The target is profilin, a small actin-binding protein, from the snail Biomphalaria. The site lies mostly on helices near the two ends of its chain, and the binder is an antibody Fv.

Target sequence: MSWAAYVTNLEGGKGRCKYAGIWGKQGGVWAESPDKSQFPISAEDVAVATRAVVNQDQNVMGTGLTIAKNKFTCLRMEPEILICQGKGDNKDHSLVIAVSTQAVIIGFNPDPDVKTAQVREGVEGVKDYLKSVGY

Starting design: VH: QVQLVESGGGVVQPGRSLRLSCAASGFTISKKLMHWVRQAPGKGLEWVALIFSGGSRKYYSDSVKGRFTISRDNSKNTLYLQLKSLRPDDTAVYYCVGIDPRISLDAFSHWGQGTLVTVSS VL: DIQMTQSPSSLSASIGDRVTITCRASRHIHDLLNWYQHKPGRAPKLLIYEASKLHAGVPSRFSGSGSGTDFTFTISSLQPEDFATYYCQQHNWSSSAFGGGTKVDIK

Structure prediction before any mutation:
């Protein structure tokens, strides 16, 4: 199975992600962007993000999240998706986390010309696709 | 033993509408990605439309966007394609297609035999 | 989105010949490329998925190779039942595209 194709789609497609990742819900990377220099996400970060969405942990809406050593404000929590924006100097950074049946899909973009809604469209599209094929 | 059987094709005048059906057996369409693909006389295969399992998303080729609607009825295990504002260049054999994720997440593994739509005055 | 350029559009060959068909994607698609056989009056048939994996029941004379943007489909020794049109195809989560097809005719 080539999960890398979905990451490539997120990087150049509707999401225009600088970093995209597909990880197992129980841990382990399936595929991720080769260039992690602007978003050095760890397995621990993914586990935190995954649990926030899976458990619908409303505390992150007040506290925010630290992912890849950057602080994010959580703007919207929906049953399978968490929409975040960078804090302070990173206010133009977009972070979207979506959880399918077996995977968590993460998209990040620091470009001020790329809106969070664009990143969401890509990430949510891949999440919906994976669900539709049993992942 | 998967079987996809298309019906509803026929001869229609330009500007008219038609609804194609695809009855599935051995294949639960509510849990599968389903597609329509067509082939005009003397032409190659052309992807037409896609519906995600559960109906969460639908996508269309530019050639049919705004005129065709893909849908499903899970209680009848049946896929539909509503064709509106038909043109002569919509004349084609229309195939119902499914993806079996046990084989591949992307390959069109299951095809019906097709139903012919002819659009002529 | 992604266009698939398939060549040649047609070819003539004799039984026993080695037949090679190429397909190029407009963007990198890794190994997510499929090959189909289509005979008039029949449904298309999946031969190869993920660029090189032979679908169950497909004879071993059929093979595929490539990754990224350039892909090759080969029939090692053409048989009478192999005269057909062949298509490459990619599918992403929101669309799909076929190559223009290659008609393989008897010489």
């Amino acid at each position: 199975m080539s999960w890398a194709a979905y990451v490539t789609n997120l990087e150049g497609g509707k999401g225009r992600c600088k970093y995209a990742g597909i990880w197992g819900k129980q841990g382990g990377v399936w595929a991720e962007s080769p260039d992690k220099s602007q978003f050095p996400i760890s397995a621990e970060d993914v586990a935190v993000a995954t649990r926030a969405v899976v458990n619908q942990d409303q505390n992150v809406m007040g506290t925010g999240l630290t992912i890849a050593k950057n602080k994010f404000t959580c703007l919207r929590m929906e049953p399978e998706i968490l929409i975040c924006q960078g804090k302070g100097d990173n206010k133009d950074h977009s972070l979207v986390i979506a959880v399918s049946t077996q995977a968590v899909i993460i998209g990040f973009n620091p470009d001020p010309d790329v809106k969070t809604a664009q990143v969401r469209e890509g990430v949510e599209g891949v999440k919906d696709y994976l669900k539709s094929v049993g992942y | 033993q998967v079987q996809l059987v298309e019906s509803g094709g026929g001869v229609v005048q330009p500007g008219r509408s038609l609804r194609l059906s695809c009855a599935a057996s051995g294949f639960t369409i509510s849990k599968k990605l389903m597609h329509w693909v067509r082939q005009a006389p003397g032409k190659g295969l052309e992807w037409v439309a896609l519906i995600f399992s559960g109906g969460s998303r639908k996508y269309y080729s530019d050639s049919v966007k705004g005129r065709f609607t893909i849908s499903r009825d899970n209680s009848k295990n049946t896929l539909y394609l509503q064709l509106k504002s038909l043109r002569p260049d919509d004349t084609a054999v229309y195939y119902c297609v499914g993806i079996d994720p046990r084989i591949s997440l992307d390959a069109f593994s299951h095809w019906g035999q097709g139903t012919l739509v002819t659009v002529s005055s | 989105d992604i266009q698939m350029t398939q060549s040649p559009s047609s070819l003539s060959a004799s039984i026993g010949d080695r037949v090679t068909i190429t397909c190029r994607a407009s963007r990198h698609i890794h190994d997510l490329l499929n090959w189909y056989q289509h005979k008039p009056g029949r449904a298309p048939k999946l031969l190869i998925y993920e660029a090189s994996k032979l679908h169950a029941g497909v004879p071993s004379r059929f093979s595929g190779s490539g990754s990224g943007t350039d892909f090759t489909f080969t029939i090692s020794s053409l048989q009478p039942e192999d005269f057909a049109t062949y298509y490459c195809q990619q599918h992403n989560w929101s669309s799909s595209a076929f190559g223009g097809g290659t008609k393989v005719d008897i010489k």

Antibody residues are marked VH or VL and numbered sequentially along each chain; unmarked residues belong to profilin. Every structure and outcome here reflects a computed view of the interface, with nothing measured in a laboratory.

At the start, target Tyr129 is surrounded by VH Leu33, VH Phe52, VL His91 and VL Trp93. VH Leu105 rests against Met1, Trp3, Val133 and Tyr135, while VH Arg57 pairs with Glu121, Glu124 and Asp128. Each mutant is made from, and compared with, the best design so far.

Problem: Should phenylalanine in place of VL Asp31 go into affinity maturation?

Solution: No; it is predicted to undermine binding. This CDR-L1 aspartate hydrogen-bonds to Ser2, whereas the ring only leans on it, and VH Arg57 loses its salt bridge to Glu121. A bulky aromatic may fit poorly beside the small, polar serine.

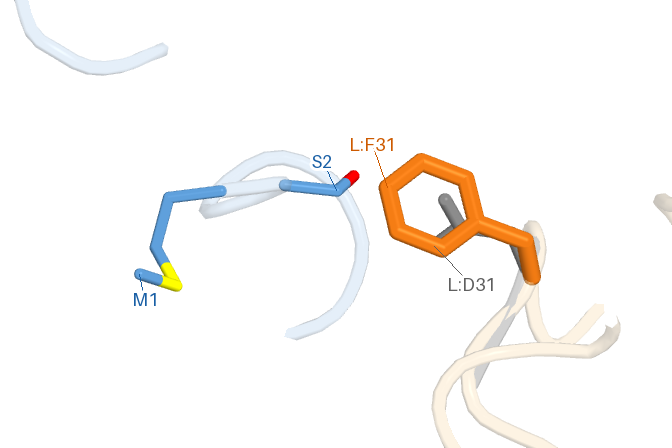
Phenylalanine (orange) in place of VL Asp31 (gray), with target Met1 and Ser2 in blue. Only one of the repeated predictions is pictured each time, with dashes for its possible hydrogen bonds; the text goes by what most predictions agree on, which may be fewer bonds.

Problem: Does methionine in place of VL Glu50 improve or worsen binding?

Solution: Neither; the prediction looks neutral. The CDR-L2 glutamate only grazes Met1, while methionine settles against it. The bridge from VH Arg57 to Glu121 disappears, so a small hydrophobic gain may be offset.

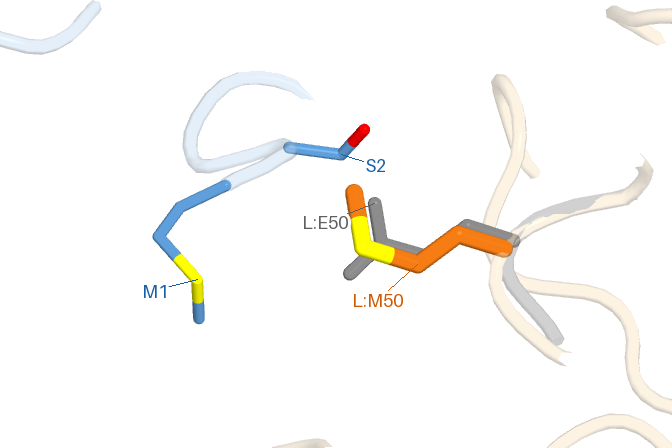
Methionine in place of VL Glu50, with target Met1 and Ser2.

Problem: With tryptophan in place of VH Leu33, should we expect a better binder?

Solution: No, expect a steep decline. The CDR-H1 leucine lies against Tyr129 and Val133, but with tryptophan the complex cannot be modelled reliably. There are no new contacts to interpret, though the double ring is plausibly too large.

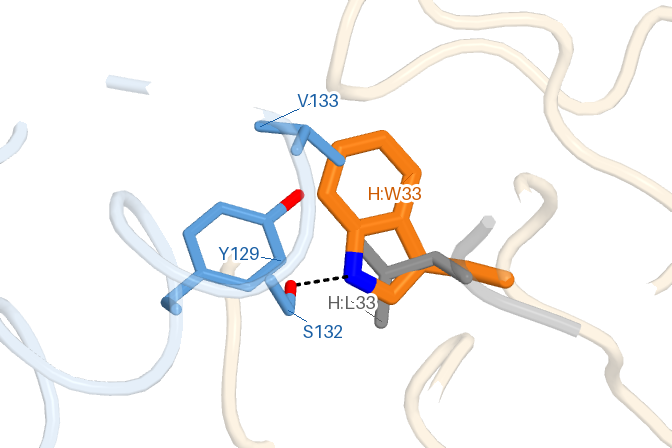
Tryptophan in place of VH Leu33, with target Tyr129, Ser132 and Val133.

Problem: Does tryptophan in place of VH Asp106 belong in affinity maturation?

Solution: No; modelled binding weakens. The CDR-H3 aspartate just brushes Tyr6 and Tyr129. Tryptophan presses against Tyr6, but VH Arg57 loses its bridge to Glu121. The added contact apparently does not repay trading a small, charged side chain for a large ring.

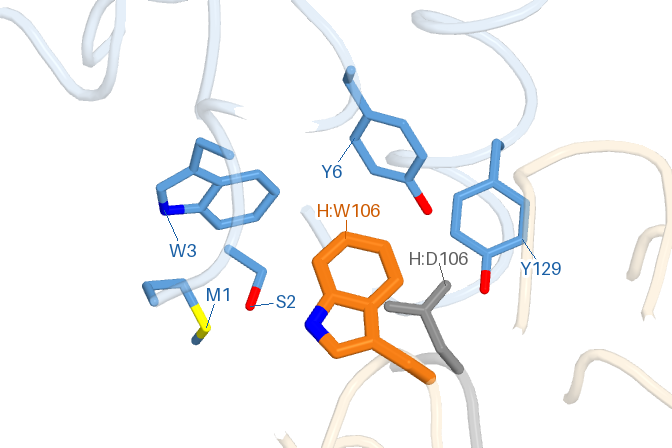
Tryptophan in place of VH Asp106, with target Trp3, Tyr6 and Tyr129.

Problem: Does valine in place of VL Arg27 help or hurt?

Solution: Neither; predicted binding is about the same. Neither side chain holds a steady contact with profilin from this CDR-L1 position. VL Trp93 gains a hydrogen bond to Asn9, without evident benefit.

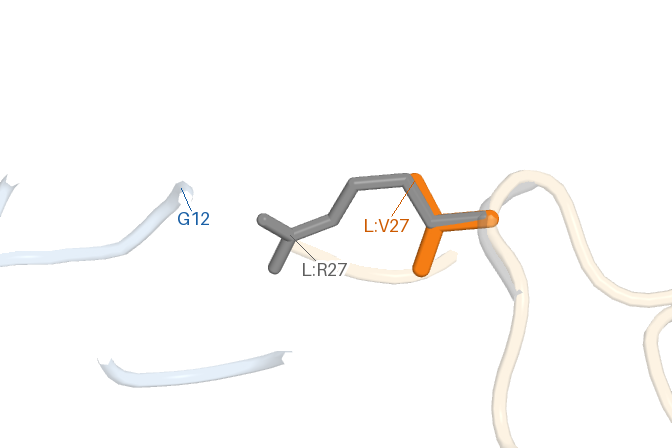
Valine in place of VL Arg27, with target Gly12.

Problem: If we put tyrosine in place of VL Asp31, should the binder improve?

Solution: No, expect a decline. Like phenylalanine, tyrosine replaces the hydrogen bond to Ser2 with simple packing. This time VH Arg57 keeps its bridges, which suggests that the ring itself is unwelcome.

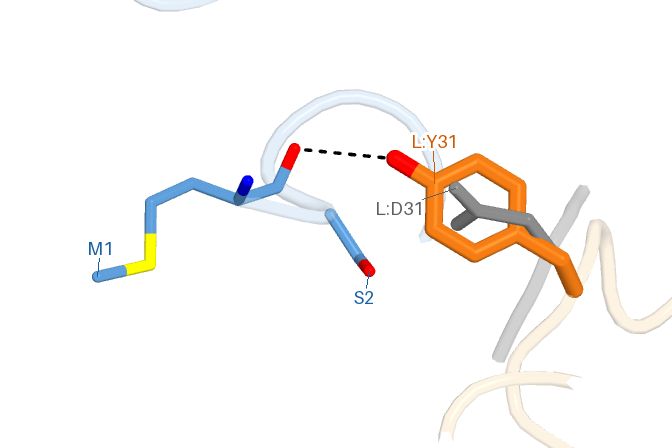
Tyrosine in place of VL Asp31, with target Met1 and Ser2.

Problem: Should affinity maturation include tyrosine in place of VH Leu33?

Solution: No; predicted binding falls sharply. Tyrosine touches Tyr129 and Val133 just as leucine does, so the contacts do not explain the drop. Taken with tryptophan, it suggests too little room for a large aromatic.

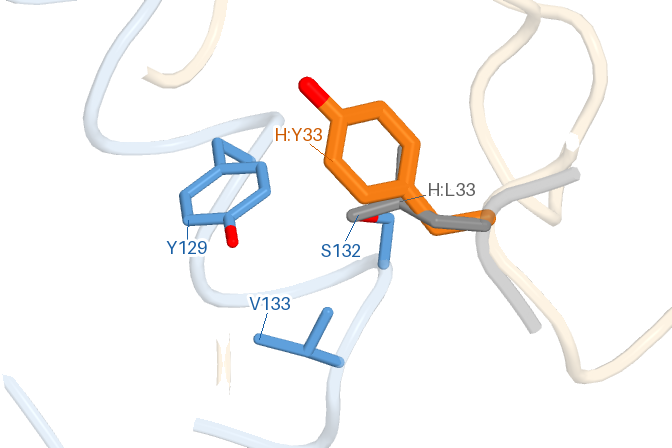
Tyrosine in place of VH Leu33, with target Tyr129, Ser132 and Val133.

Problem: Is binding better or worse with tyrosine in place of VL His30?

Solution: Worse, by prediction. The CDR-L1 histidine lies against Ala4, Ala5 and Thr8, hydrogen-bonding to Thr8 and the backbone of Ala4. Tyrosine keeps the alanine packing and the Thr8 bond, but loses the backbone bond and the packing against Thr8. Histidine's compact ring, with its two nitrogens, probably suits this helix better.

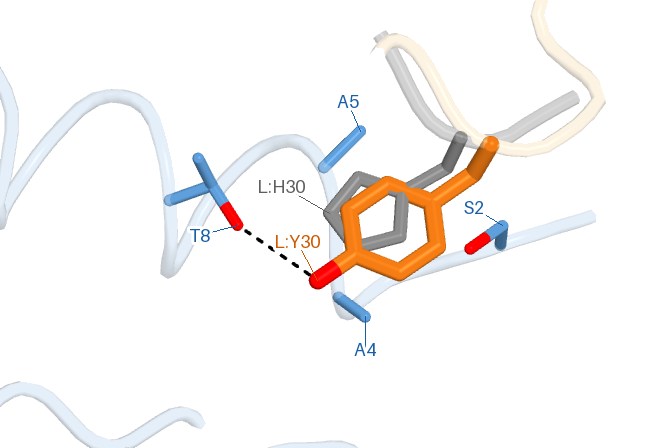
Tyrosine in place of VL His30, with target Ala4, Ala5 and Thr8.

Problem: Would arginine in place of VH Ser53 bring an improvement?

Solution: No, expect no meaningful change. The CDR-H2 serine touches Ser132 and hydrogen-bonds to its backbone. Arginine also touches Ser132 and bonds to it through its own backbone, so one polar link may stand in for the other.

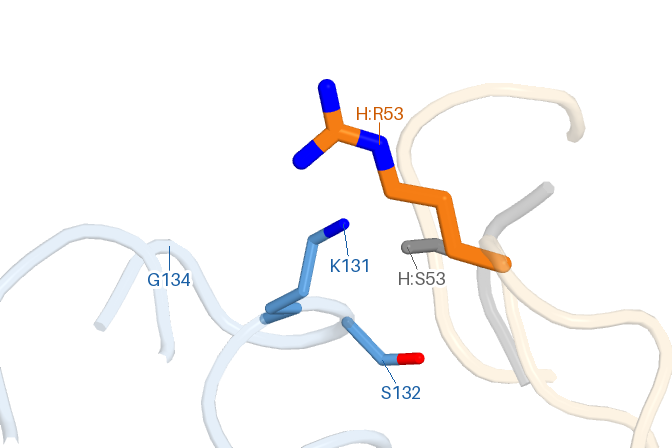
Arginine in place of VH Ser53, with target Lys131, Ser132 and Gly134.

Problem: Is histidine in place of VH Arg57 worth taking into affinity maturation?

Solution: No; it is predicted to undermine binding severely. The CDR-H2 arginine forms salt bridges with Glu121, Glu124 and Asp128 and lies over Gly125. Histidine is left touching and hydrogen-bonding to Asp128 alone. Shorter and mostly uncharged, it probably cannot satisfy this acidic patch.

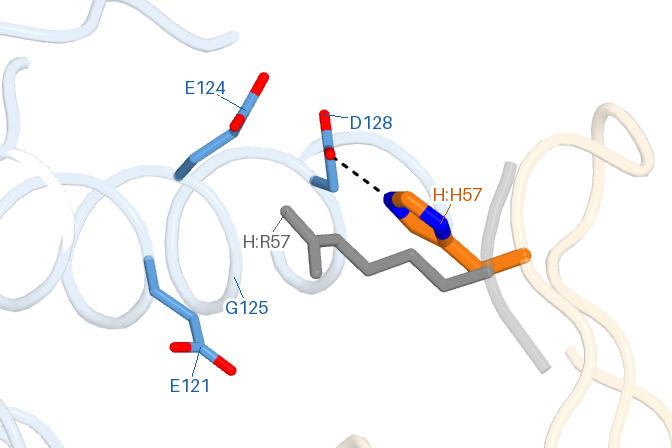
Histidine in place of VH Arg57, with target Glu121, Glu124, Gly125 and Asp128.

Problem: Does threonine in place of VL Asp31 strengthen or weaken binding?

Solution: Neither; it is modelled as neutral. Threonine gives up the hydrogen bond and hardly reaches Ser2. That bond therefore seems dispensable, leaving bulk as the likelier trouble with the aromatics here.

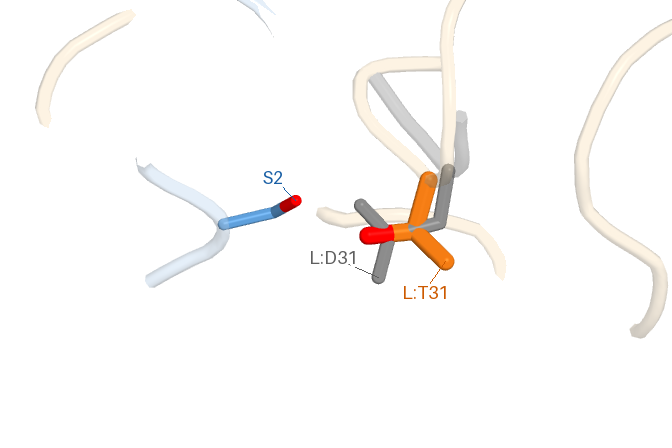
Threonine in place of VL Asp31, with target Ser2.

Problem: Should we expect a gain from glutamine in place of VL Glu50?

Solution: No, expect much the same binding. A faint contact with Met1 gives way to a hydrogen bond with Ser2, while VH Arg57 loses its bridge to Glu121. As with methionine, a new local contact brings no net advantage.

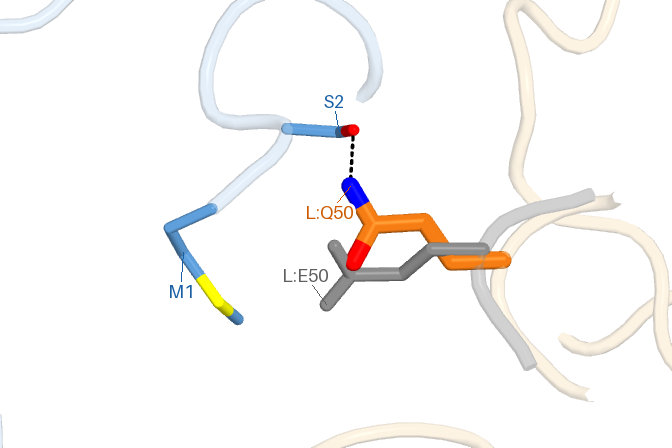
Glutamine in place of VL Glu50, with target Met1 and Ser2.

Problem: Should glutamine in place of VH Ser53 go into affinity maturation?

Solution: No; computed binding worsens. Glutamine still touches Ser132 but, unlike serine or arginine, makes no hydrogen bond to it. VH Phe52 also loses contact with Ser132, so a looser hold on this end of the helix may be the cause.

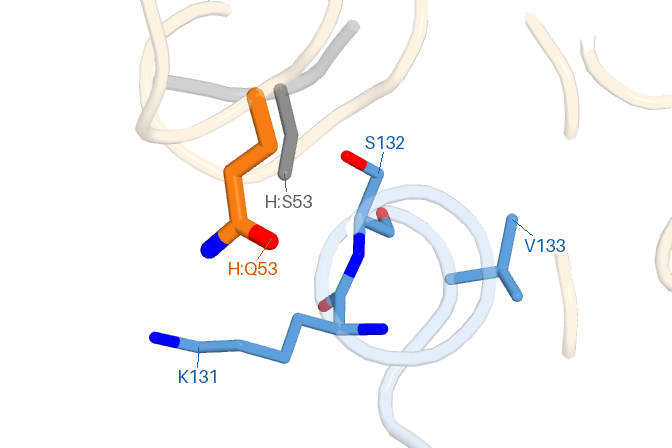
Glutamine in place of VH Ser53, with target Lys131, Ser132 and Val133.

Problem: Does leucine in place of VH Phe52 improve or worsen binding?

Solution: It improves predicted binding, and this mutant replaces the starting design as the best design so far. Leucine keeps the ring's contacts with Asp128, Tyr129 and Ser132. Nearby, VH Ser53 gains hydrogen bonding to Ser132, and VH Leu33 now touches that serine too. The smaller side chain may let CDR-H2 settle closer to the helix.

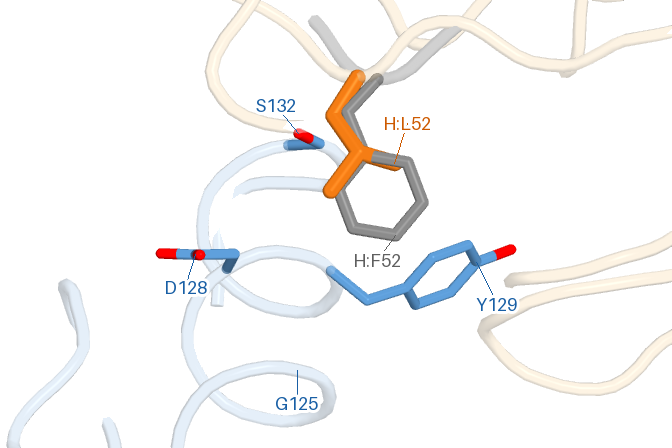
Leucine in place of VH Phe52, with target Asp128, Tyr129 and Ser132.

Problem: If we introduce isoleucine in place of VH Leu105, should the binder improve?

Solution: Yes, improvement is expected, and the swap joins VH Leu52 in the best design so far. This CDR-H3 residue keeps its contacts with Met1, Trp3, Val133 and Tyr135 and the hydrogen bond from its backbone to Tyr129, and now also reaches Tyr6. VH Asp106 gains a hydrogen bond to Tyr6, though VH Leu33 slips off Ser132. Branching nearer the backbone seems to fit this hydrophobic pocket better.

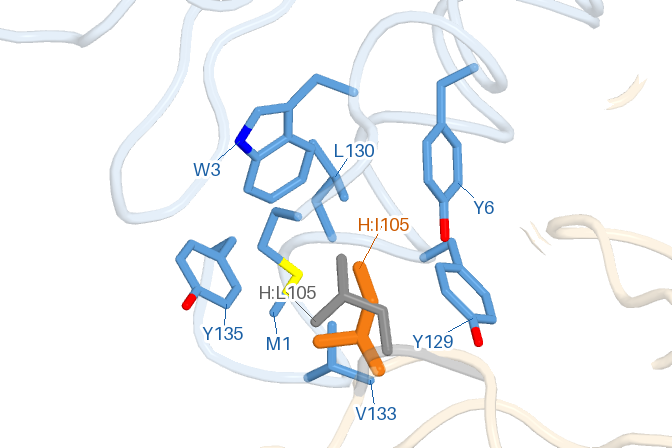
Isoleucine in place of VH Leu105, with target Met1, Trp3, Tyr6, Tyr129, Val133 and Tyr135.

Problem: Does alanine in place of VH Leu33 belong in affinity maturation?

Solution: It is optional; predicted binding seems unaffected, and the swap is not carried forward. Alanine gives up the packing against Tyr129 and Val133, but its backbone hydrogen-bonds to that of Ser132, and VL Leu32 gains contact with Ser2. This position appears to tolerate shrinking far better than enlargement.

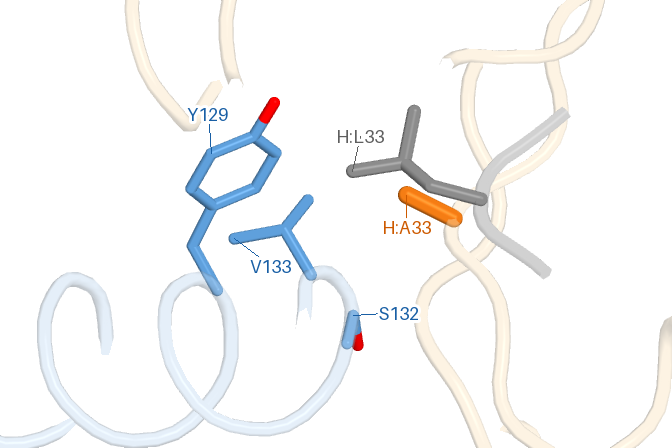
Alanine in place of VH Leu33, with target Tyr129, Ser132 and Val133.

Problem: Does aspartate in place of VL Asn92 help or hurt?

Solution: It helps predicted binding, and the swap is kept. The CDR-L3 asparagine only skims Asn9, whereas aspartate lies against Lys14 and forms a salt bridge with it. VL Trp93 also comes to touch Lys14, and VL Ser94 and VL Ser95 hydrogen-bond to it. A negative charge, added with almost no change in size, seems to draw the lysine into the loop.

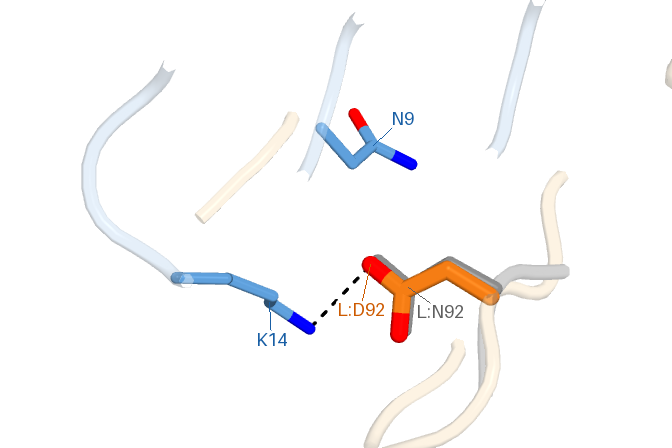
Aspartate in place of VL Asn92, with target Asn9 and Lys14.

The best design overall has leucine in place of VH Phe52, isoleucine in place of VH Leu105 and aspartate in place of VL Asn92. It is predicted to bind far better than the starting design, and its interface is modelled with confidence.

Final design: VH: QVQLVESGGGVVQPGRSLRLSCAASGFTISKKLMHWVRQAPGKGLEWVALILSGGSRKYYSDSVKGRFTISRDNSKNTLYLQLKSLRPDDTAVYYCVGIDPRISIDAFSHWGQGTLVTVSS VL: DIQMTQSPSSLSASIGDRVTITCRASRHIHDLLNWYQHKPGRAPKLLIYEASKLHAGVPSRFSGSGSGTDFTFTISSLQPEDFATYYCQQHDWSSSAFGGGTKVDIK

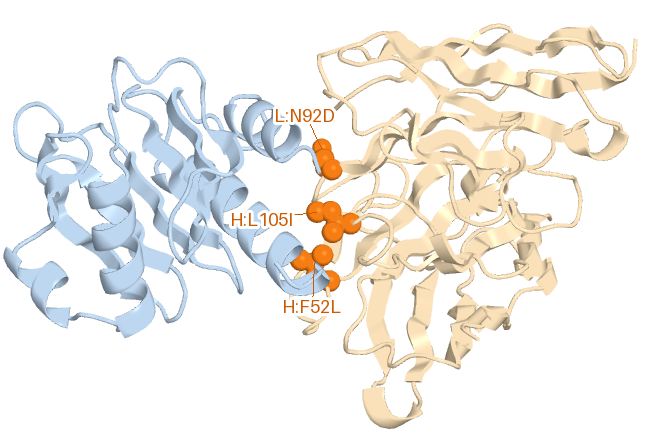
The final complex, with profilin pale blue, the antibody pale orange and the side chains that differ from the start as orange spheres.

Against this profilin, the predictions favor a snug hydrophobic center around Tyr129 and Tyr6. That means leucine at VH 52, against Asp128 and Tyr129, and isoleucine at VH 105, among Met1, Trp3, Tyr6, Val133 and Tyr135. VL Trp93 spans both helices in the final model, although no mutant tests it.

Around that center, they favor complementary charges: arginine at VH 57 for Glu121, Glu124 and Asp128, and aspartate at VL 92 for Lys14. They also favor histidine at VL 30, bonded to Ala4 and Thr8, and a residue at VH 53, such as serine, that keeps a hydrogen bond to Ser132.

They disfavor large aromatics at VL 31, VH 106 and especially VH 33, as well as giving up the long, positive side chain at VH 57. An isolated new contact, as at VL 50, earns little. The swaps predicted to help are modest changes of shape or charge that also bring neighboring residues into contact with the target.